Mutating a helical minibinder against a peptidase C39-like protein

A histidine on one strand of the target sits where a methionine, a tryptophan and a serine of the binder converge, not far from a broad hydrophobic patch. The target is a peptidase C39-like domain-containing protein from Ktedonobacterales, possibly just one domain of it, and the 72-residue minibinder meets it with two helices. All structures and binding effects described here are computed, and none has been measured.

Target sequence: MHNKQGELVNFGWIYQPLVDVGQSYGIKGHVYKTLSIEDICSLLLTGALVIASVSDEIGERNGTPITHKGGHVVLVHGFEWSHQECQTLLIHNSSGRFPELQENAVIPYDRFAAAFAGRGFAFWSVGKNDRSG

Starting binder: MKESEKKYLKRRLEYLKNLREVAKEILKKLEEKLKKSGEDDEELEIAAKQLKDFDKMLYWSIKRVEKALEES

Computed backbone of the complex, before any changes:
């Protein structure tokens, strides 16, 4: 059975409804049609929750080839920064092949970059107080 | 931990829980559509699975915040 572009399903059924319904819960959201990994890190520092479009291949062991970008979503909850460079992204990936690739999977920057479609979503609570504390 | 950090984590916990309620509300609507169609609506099945996956990932985020609050 032909798999429809994962990007269509991601954008059509999850993202806009999350934004629309989220408003009644005091949640703002934004769909990013163009998003860099550096943008993800900046958003995380502001307290946003970031959902990134990546190949589901990111859930395979490191070293397994990444052959395409996008088609699946993961929650990016952190990153490890060393000497002004992002080294890893910390993700939750319900499709990971093994437990260590599911909750708080540690993904090398280059592997994330190979899988990342450059699109995603950010959500945060309404109000500017997220920074205060 | 600092009181300001604890306050931030408690607000984040509330926010994550609210986002799960949003996901559950949307998932309920999708599952009702799937039940009525009774058929192979592949787009709706994929969307429902993605919302379940999203909810699971939010659960993991919640548990990490709860652990951080417990270890203060």
């Amino acid at each position: 059975m032909h798999n429809k572009q994962g990007e269509l399903v991601n954008f059509g059924w999850i993202y806009q409804p999350l934004v629309d319904v989220g408003q009644s819960y005091g949640i703002k959201g934004h769909v990013y049609k163009t998003l860099s990994i550096e943008d993800i890190c900046s958003l995380l520092l502001t307290g946003a929750l970031v959902i990134a479009s990546v190949s589901d291949e990111i859930g395979e062991r490191n070293g397994t080839p990444i052959t395409h970008k996008g088609g699946h979503v993961v929650l990016v909850h952190g990153f490890e920064w060393s000497h002004q460079e992002c080294q890893t992204l910390l993700i939750h990936n319900s499709s990971g092949r093994f437990p260590e690739l599911q909750e708080n999977a540690v993904i090398p920057y280059d592997r994330f970059a190979a899988a990342f479609a450059g699109r995603g979503f950010a959500f945060w609570s309404v109000g500017k107080n997220d920074r205060s504390g | 931990m600092k009181e300001s950090e604890k306050k931030y984590l408690k607000r984040r916990l509330e926010y994550l829980k609210n986002l799960r309620e949003v996901a559950k509300e949307i998932l309920k609507k999708l599952e009702e559509k799937l039940k009525k169609s009774g058929e192979d609506d592949e787009e709706l099945e994929i969307a429902a699975k993605q919302l379940k996956d999203f909810d699971k990932m939010l659960y993991w985020s919640i548990k990490r915040v709860e652990k951080a609050l417990e270890e203060s």

Each trial mutates the parent sequence, meaning the best design so far, and is compared with it.

Trial 1 makes R64H in helix 2, and the predicted effect is negative. The arginine lies against target H77 and N104, whereas the histidine finds no lasting partner. Binder D53 also loses its hydrogen bond to target S94. Together these losses may explain the result, and the mutation is dropped.

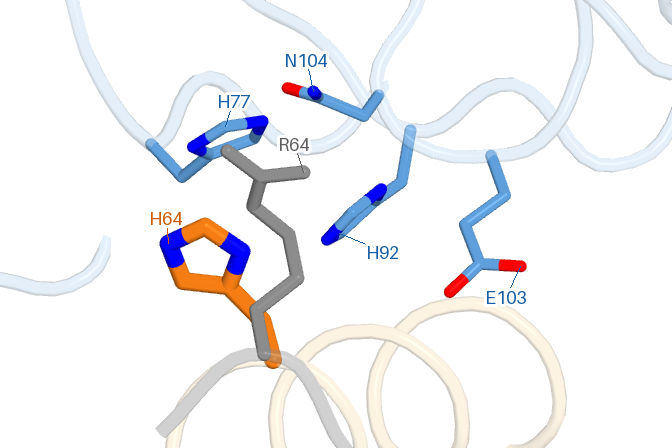
R64H beside target H77, H92, E103 and N104, with the old side chain gray, the new one orange and target residues blue. Here and below, any dashes link polar atoms that lie close in one sampled model; only those that persist from model to model count as bonds in the text.

Trial 2, L19N+M57H, underperforms badly in silico. In the parent sequence, L19 on helix 1 touches target I27 and F123, while M57 on helix 2 rests on target V74, L75 and H92. The variant cannot be placed reliably. Making both helices more polar where they cover largely hydrophobic surface is a plausible cause, but the mutations cannot be judged separately.

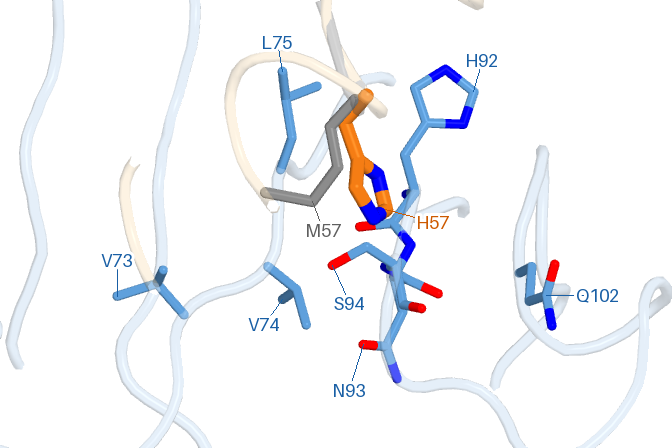
M57H, laid onto the parent's pose, near target V74, L75 and H92.

Trial 3 makes E21K in helix 1 and leaves predicted binding about the same. Either side chain leans on target Y25, suggesting that charge matters little here. Binder L30 loses touch with target W13, and the parent sequence stays.

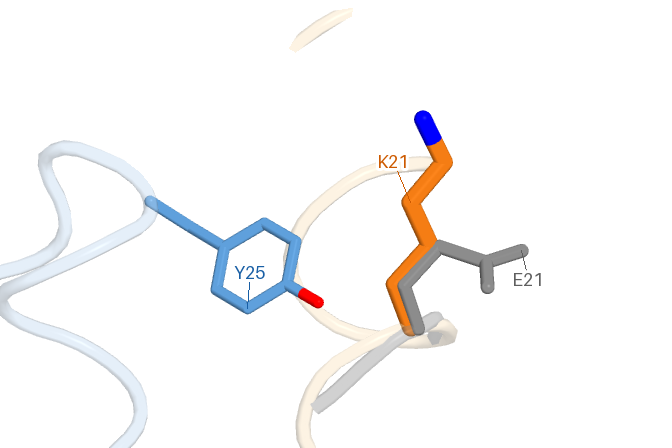
E21K beside target Y25.

Trial 4, S4A+L58A, is expected to be a far weaker binder. Binder S4 on helix 1 has no stable target contact, and L58 on helix 2 only grazes target L49 and L75, yet the variant has no dependable binding mode. The contacts do not explain this. The leucine may support the binder's own fold, though it is not tested alone.

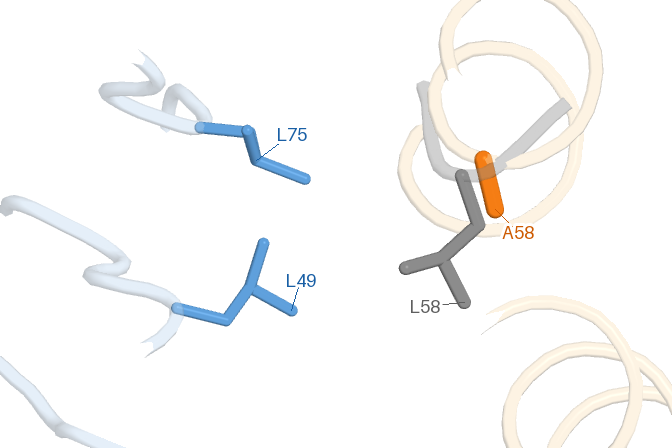
L58A, superimposed on the parent's pose, with target L49 and L75.

Trial 5 combines K7T+Y15H+E21W in helix 1 and comes out far behind in the prediction. Binder Y15 normally nestles among target I27, L49, F123, W124 and S125, hydrogen bonding to the backbone there. Binder E21 touches target Y25, and K7 has no steady partner. The variant's placement is uncertain. Histidine may suit the hydrophobic surroundings poorly, or tryptophan may be too bulky.

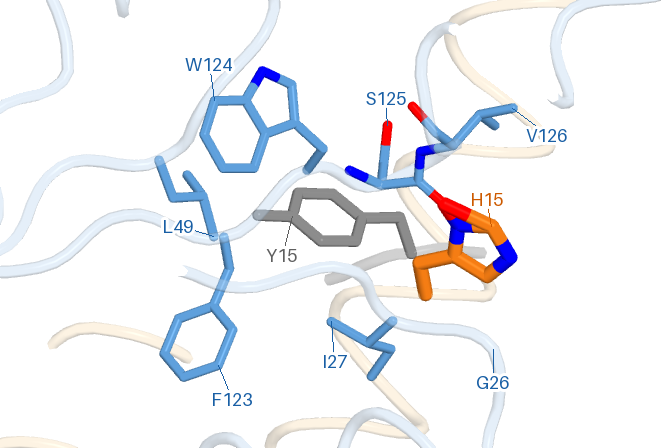
Y15H among target I27, L49, F123, W124 and S125.

Trial 6, I26V+K67R, outperforms the parent sequence in silico. On helix 1, valine keeps the isoleucine's contacts with target P17, L18 and V21. On helix 2, arginine forms a salt bridge with target E103, where lysine had no lasting contact. Binder E25 also gains target V21, while L30 and A47 leave target W13. The new charge pair is a likely contributor, though not isolated. Both mutations are carried forward.

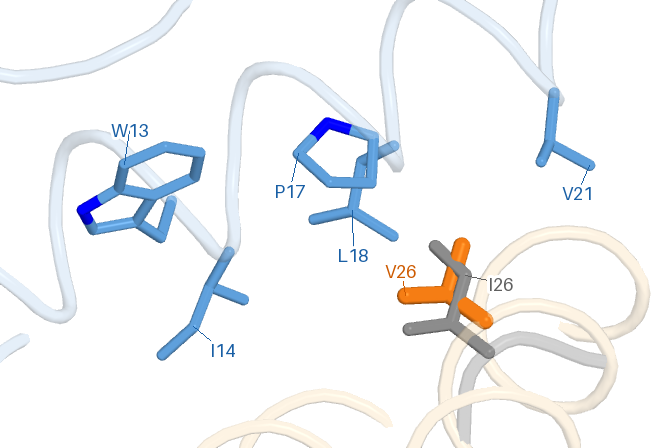
I26V near target W13, P17, L18 and V21.

Trial 7, R12F+E14Y+W60H, is predicted to bind far worse. In the parent sequence, R12 on helix 1 hydrogen bonds to the backbone of target G47, E14 has no steady contact, and W60 on helix 2 spreads over target H92, N93, S94, Q102 and E103. No reliable complex emerges for the variant. The phenylalanine side chain cannot donate a hydrogen bond and histidine covers less surface than tryptophan, so either could contribute.

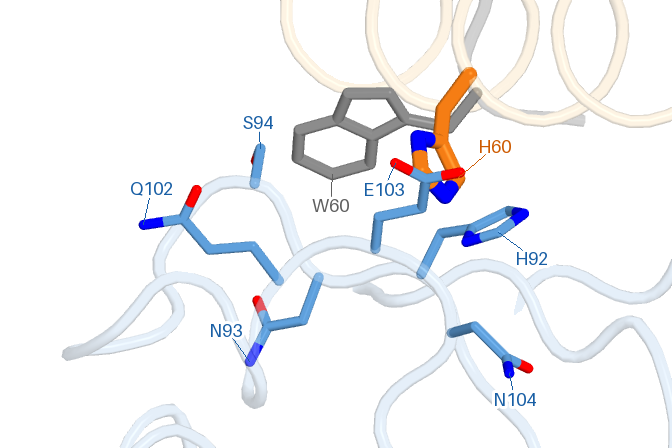
W60H, laid onto the parent's pose, with target H92, S94, Q102 and E103.

Trial 8 places F54Y+M57Q in helix 2 and underperforms in silico. Tyrosine keeps the phenylalanine's contacts with target L18 and I51. Glutamine keeps the methionine's neighbors and adds hydrogen bonds to the backbone of target V73 and L75. However, the binder shifts, and its L51 loses target I14. Burying these polar groups may cost more than the new bonds repay.

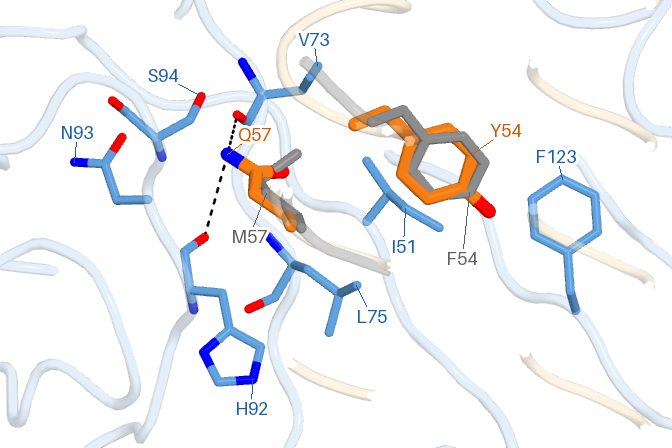
F54Y+M57Q with target I51, V73, L75 and H92.

Trial 9 makes E25L in helix 1, and the predicted effect is neutral. Glutamate touches target V21 and hydrogen bonds to target Y25, while leucine simply rests against that tyrosine. The exchange appears roughly even, and the parent sequence keeps E25.

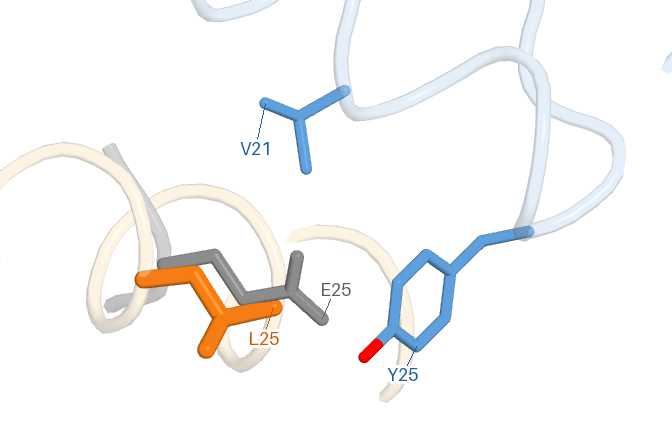
E25L beside target V21 and Y25.

Trial 10, L16Q+N18Y+V22F in helix 1, is expected to be a much weaker binder. Position 16 loses target L49, while position 18 stays against target Y25. Binder V22 fits among target L18, V21, G22 and Y25, but phenylalanine reaches only L18. Although binder Y15 gains target F123, E21 leaves target Y25, E25 loses its hydrogen bond there, and L51 leaves target I14. A large ring opposite the glycine may wedge binder and target apart, though the other mutations could share the blame.

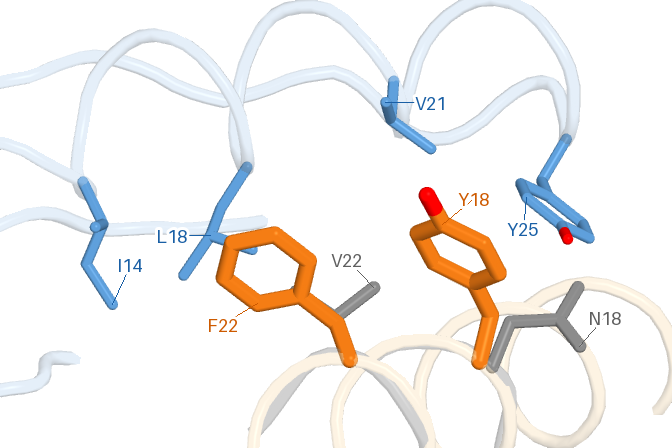
N18Y+V22F near target L18, V21 and Y25, with the old binder laid onto the new pose.

Trial 11, L51F in helix 2, comes out level in the prediction. Phenylalanine retains the leucine's contacts with target I14 and L18 and adds the target's Y15, to which binder Q50 now hydrogen bonds. Extra contacts need not improve a design, and the parent sequence is unchanged.

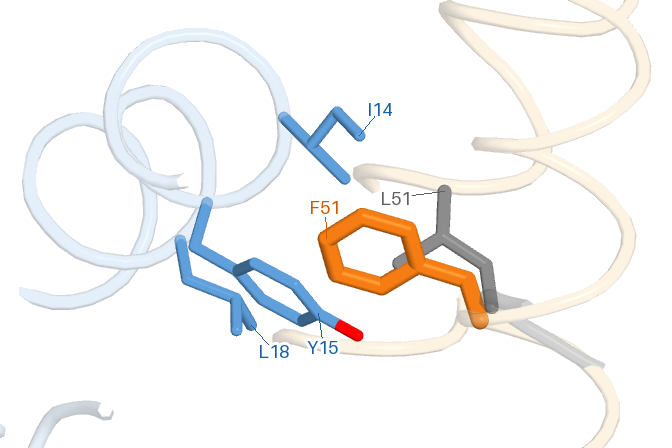
L51F with target I14, Y15 and L18.

Trial 12, Y15L+M57N, is predicted to bind about as well as the parent sequence. Leucine keeps target I27 and W124 but gives up L49, S125 and the hydrogen bond to the F123 backbone. Asparagine keeps target L75 and H92, trading contact with V74 and N93 for hydrogen bonds to the backbone of H92 and S94. Binder Y8, Q50 and K56 newly engage target G47, N10 and S94, respectively. Gains may offset losses, and the variant is not adopted.

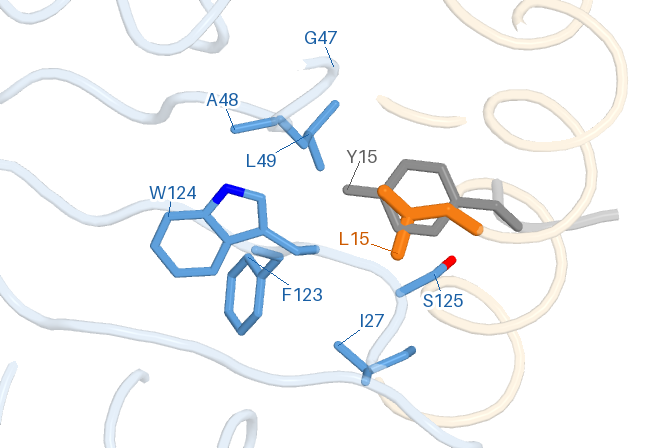
Y15L near target I27, L49, F123 and W124.

Trial 13, V26I+W60H+R67N, comes out behind in the prediction. The binder sits differently, with position 26 moving from target P17, L18 and V21 to L18, I27 and F123. Histidine only brushes target E103 in place of the tryptophan's broad contact, and asparagine loses the salt bridge. A looser hold around the target's E103 loop is a plausible explanation.

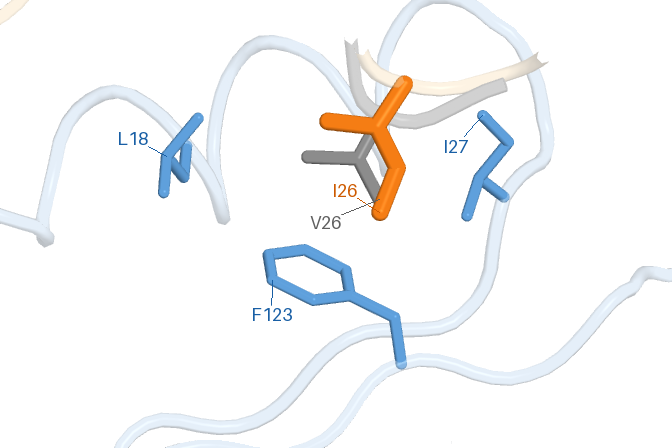
V26I near target L18, I27 and F123, with the old binder laid onto the new pose.

Trial 14 makes Y15L+E21I+K63R, and the predicted effect is positive. Leucine again keeps target I27 and W124 without the tyrosine's hydrogen bond, and isoleucine replaces glutamate against target Y25. On helix 2, R63 forms a salt bridge with target E103 that lysine did not. Binder Y8 now touches target G47, and Y8 and R12 gain hydrogen bonds to the backbone of target L44 and A48, respectively. Binder N18 loses target Y25, and W60 loses target N93. The added polar contacts may drive the gain, but no mutation is isolated. All three join the parent sequence.

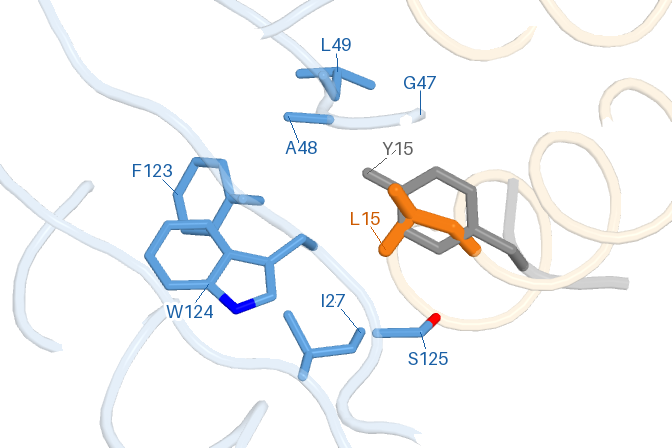
Y15L with target I27, G47, A48 and W124.

Trial 15, E43T+Q50L in helix 2, performs on a par with the parent sequence in silico. Threonine gives up the glutamate's contact with target V9, leucine touches target I14 as glutamine did, and binder F54 loses target L49. The lost contacts seem to matter little, and neither mutation is kept.

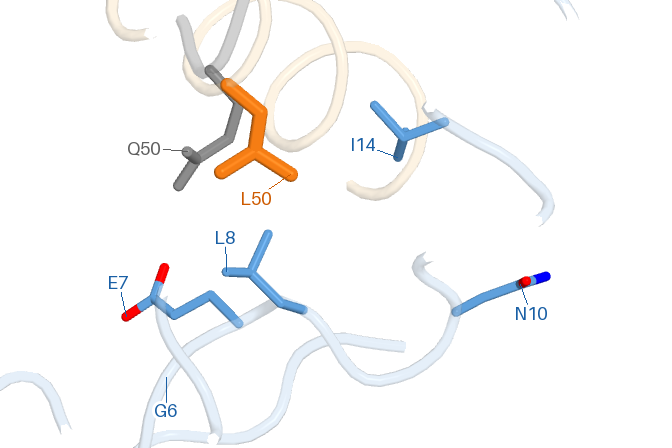
Q50L near target L8, N10 and I14.

Trial 16 makes R64H in the current parent sequence and comes out ahead in the prediction. Histidine gives up target N104 but this time stays against H77. Binder N18 regains target Y25 and F54 gains target F11, while L30 and A47 lose target W13 and I14, respectively. The same mutation underperformed in trial 1, so its effect depends on the surrounding sequence. Perhaps, with R63 and R67 holding target E103, a compact ring fits better than another positive charge. The mutation is kept.

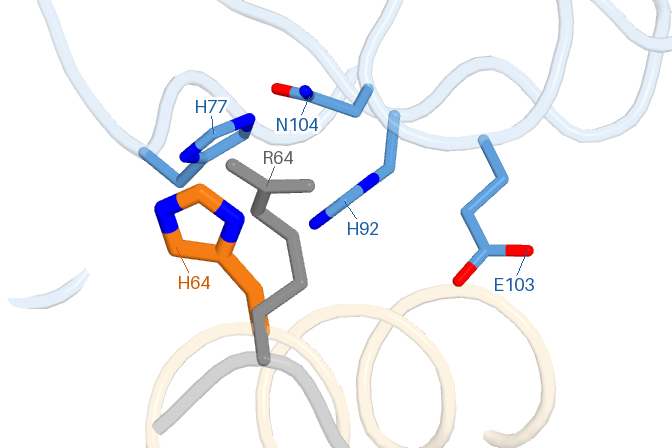
R64H beside target H77, H92, E103 and N104.

The best design carries Y15L+E21I+I26V+K63R+R64H+K67R. It is predicted to bind far better than the starting binder, and its interface is modelled with confidence.

Final binder: MKESEKKYLKRRLELLKNLRIVAKEVLKKLEEKLKKSGEDDEELEIAAKQLKDFDKMLYWSIRHVERALEES

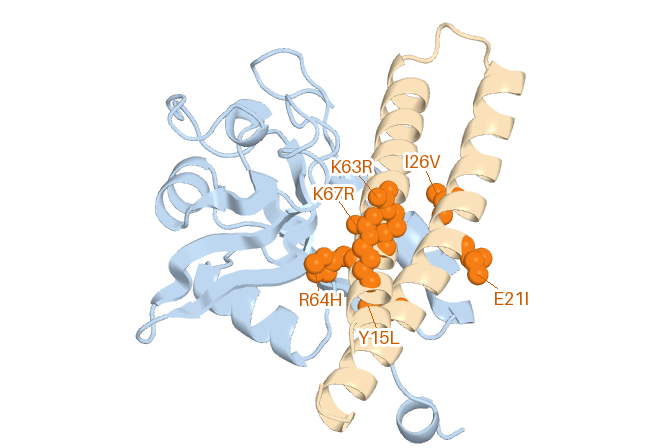
The whole final complex, with the target pale blue, the binder pale orange and side chains that differ from the start as orange spheres.

On helix 1, the predictions favor compact hydrophobic side chains at positions 22 and 26, facing the target helix around L18 and V21, and hydrophobic residues at 15 and 19, covering target I27, F123 and W124. Hydrogen bond donors at 8 and 12 suit the target backbone at L44, G47 and A48. Positions 21 and 25, beside target Y25, are more permissive.

On helix 2, they favor hydrophobic residues at 51, 54 and 57, although asparagine at 57 is tolerated alongside Y15L. Binder W60 and S61 meet target H92, and arginines at 63 and 67 pair with target E103. Histidine at 64, against target H77, is favored only in the parent that already carries the other kept mutations.

The warnings come from combined mutations and are therefore less certain. The predictions disfavor designs with a bulky ring at 22, histidine at 15 or 60, alanine at 58, or more polar residues at 19 or 54 together with one at 57.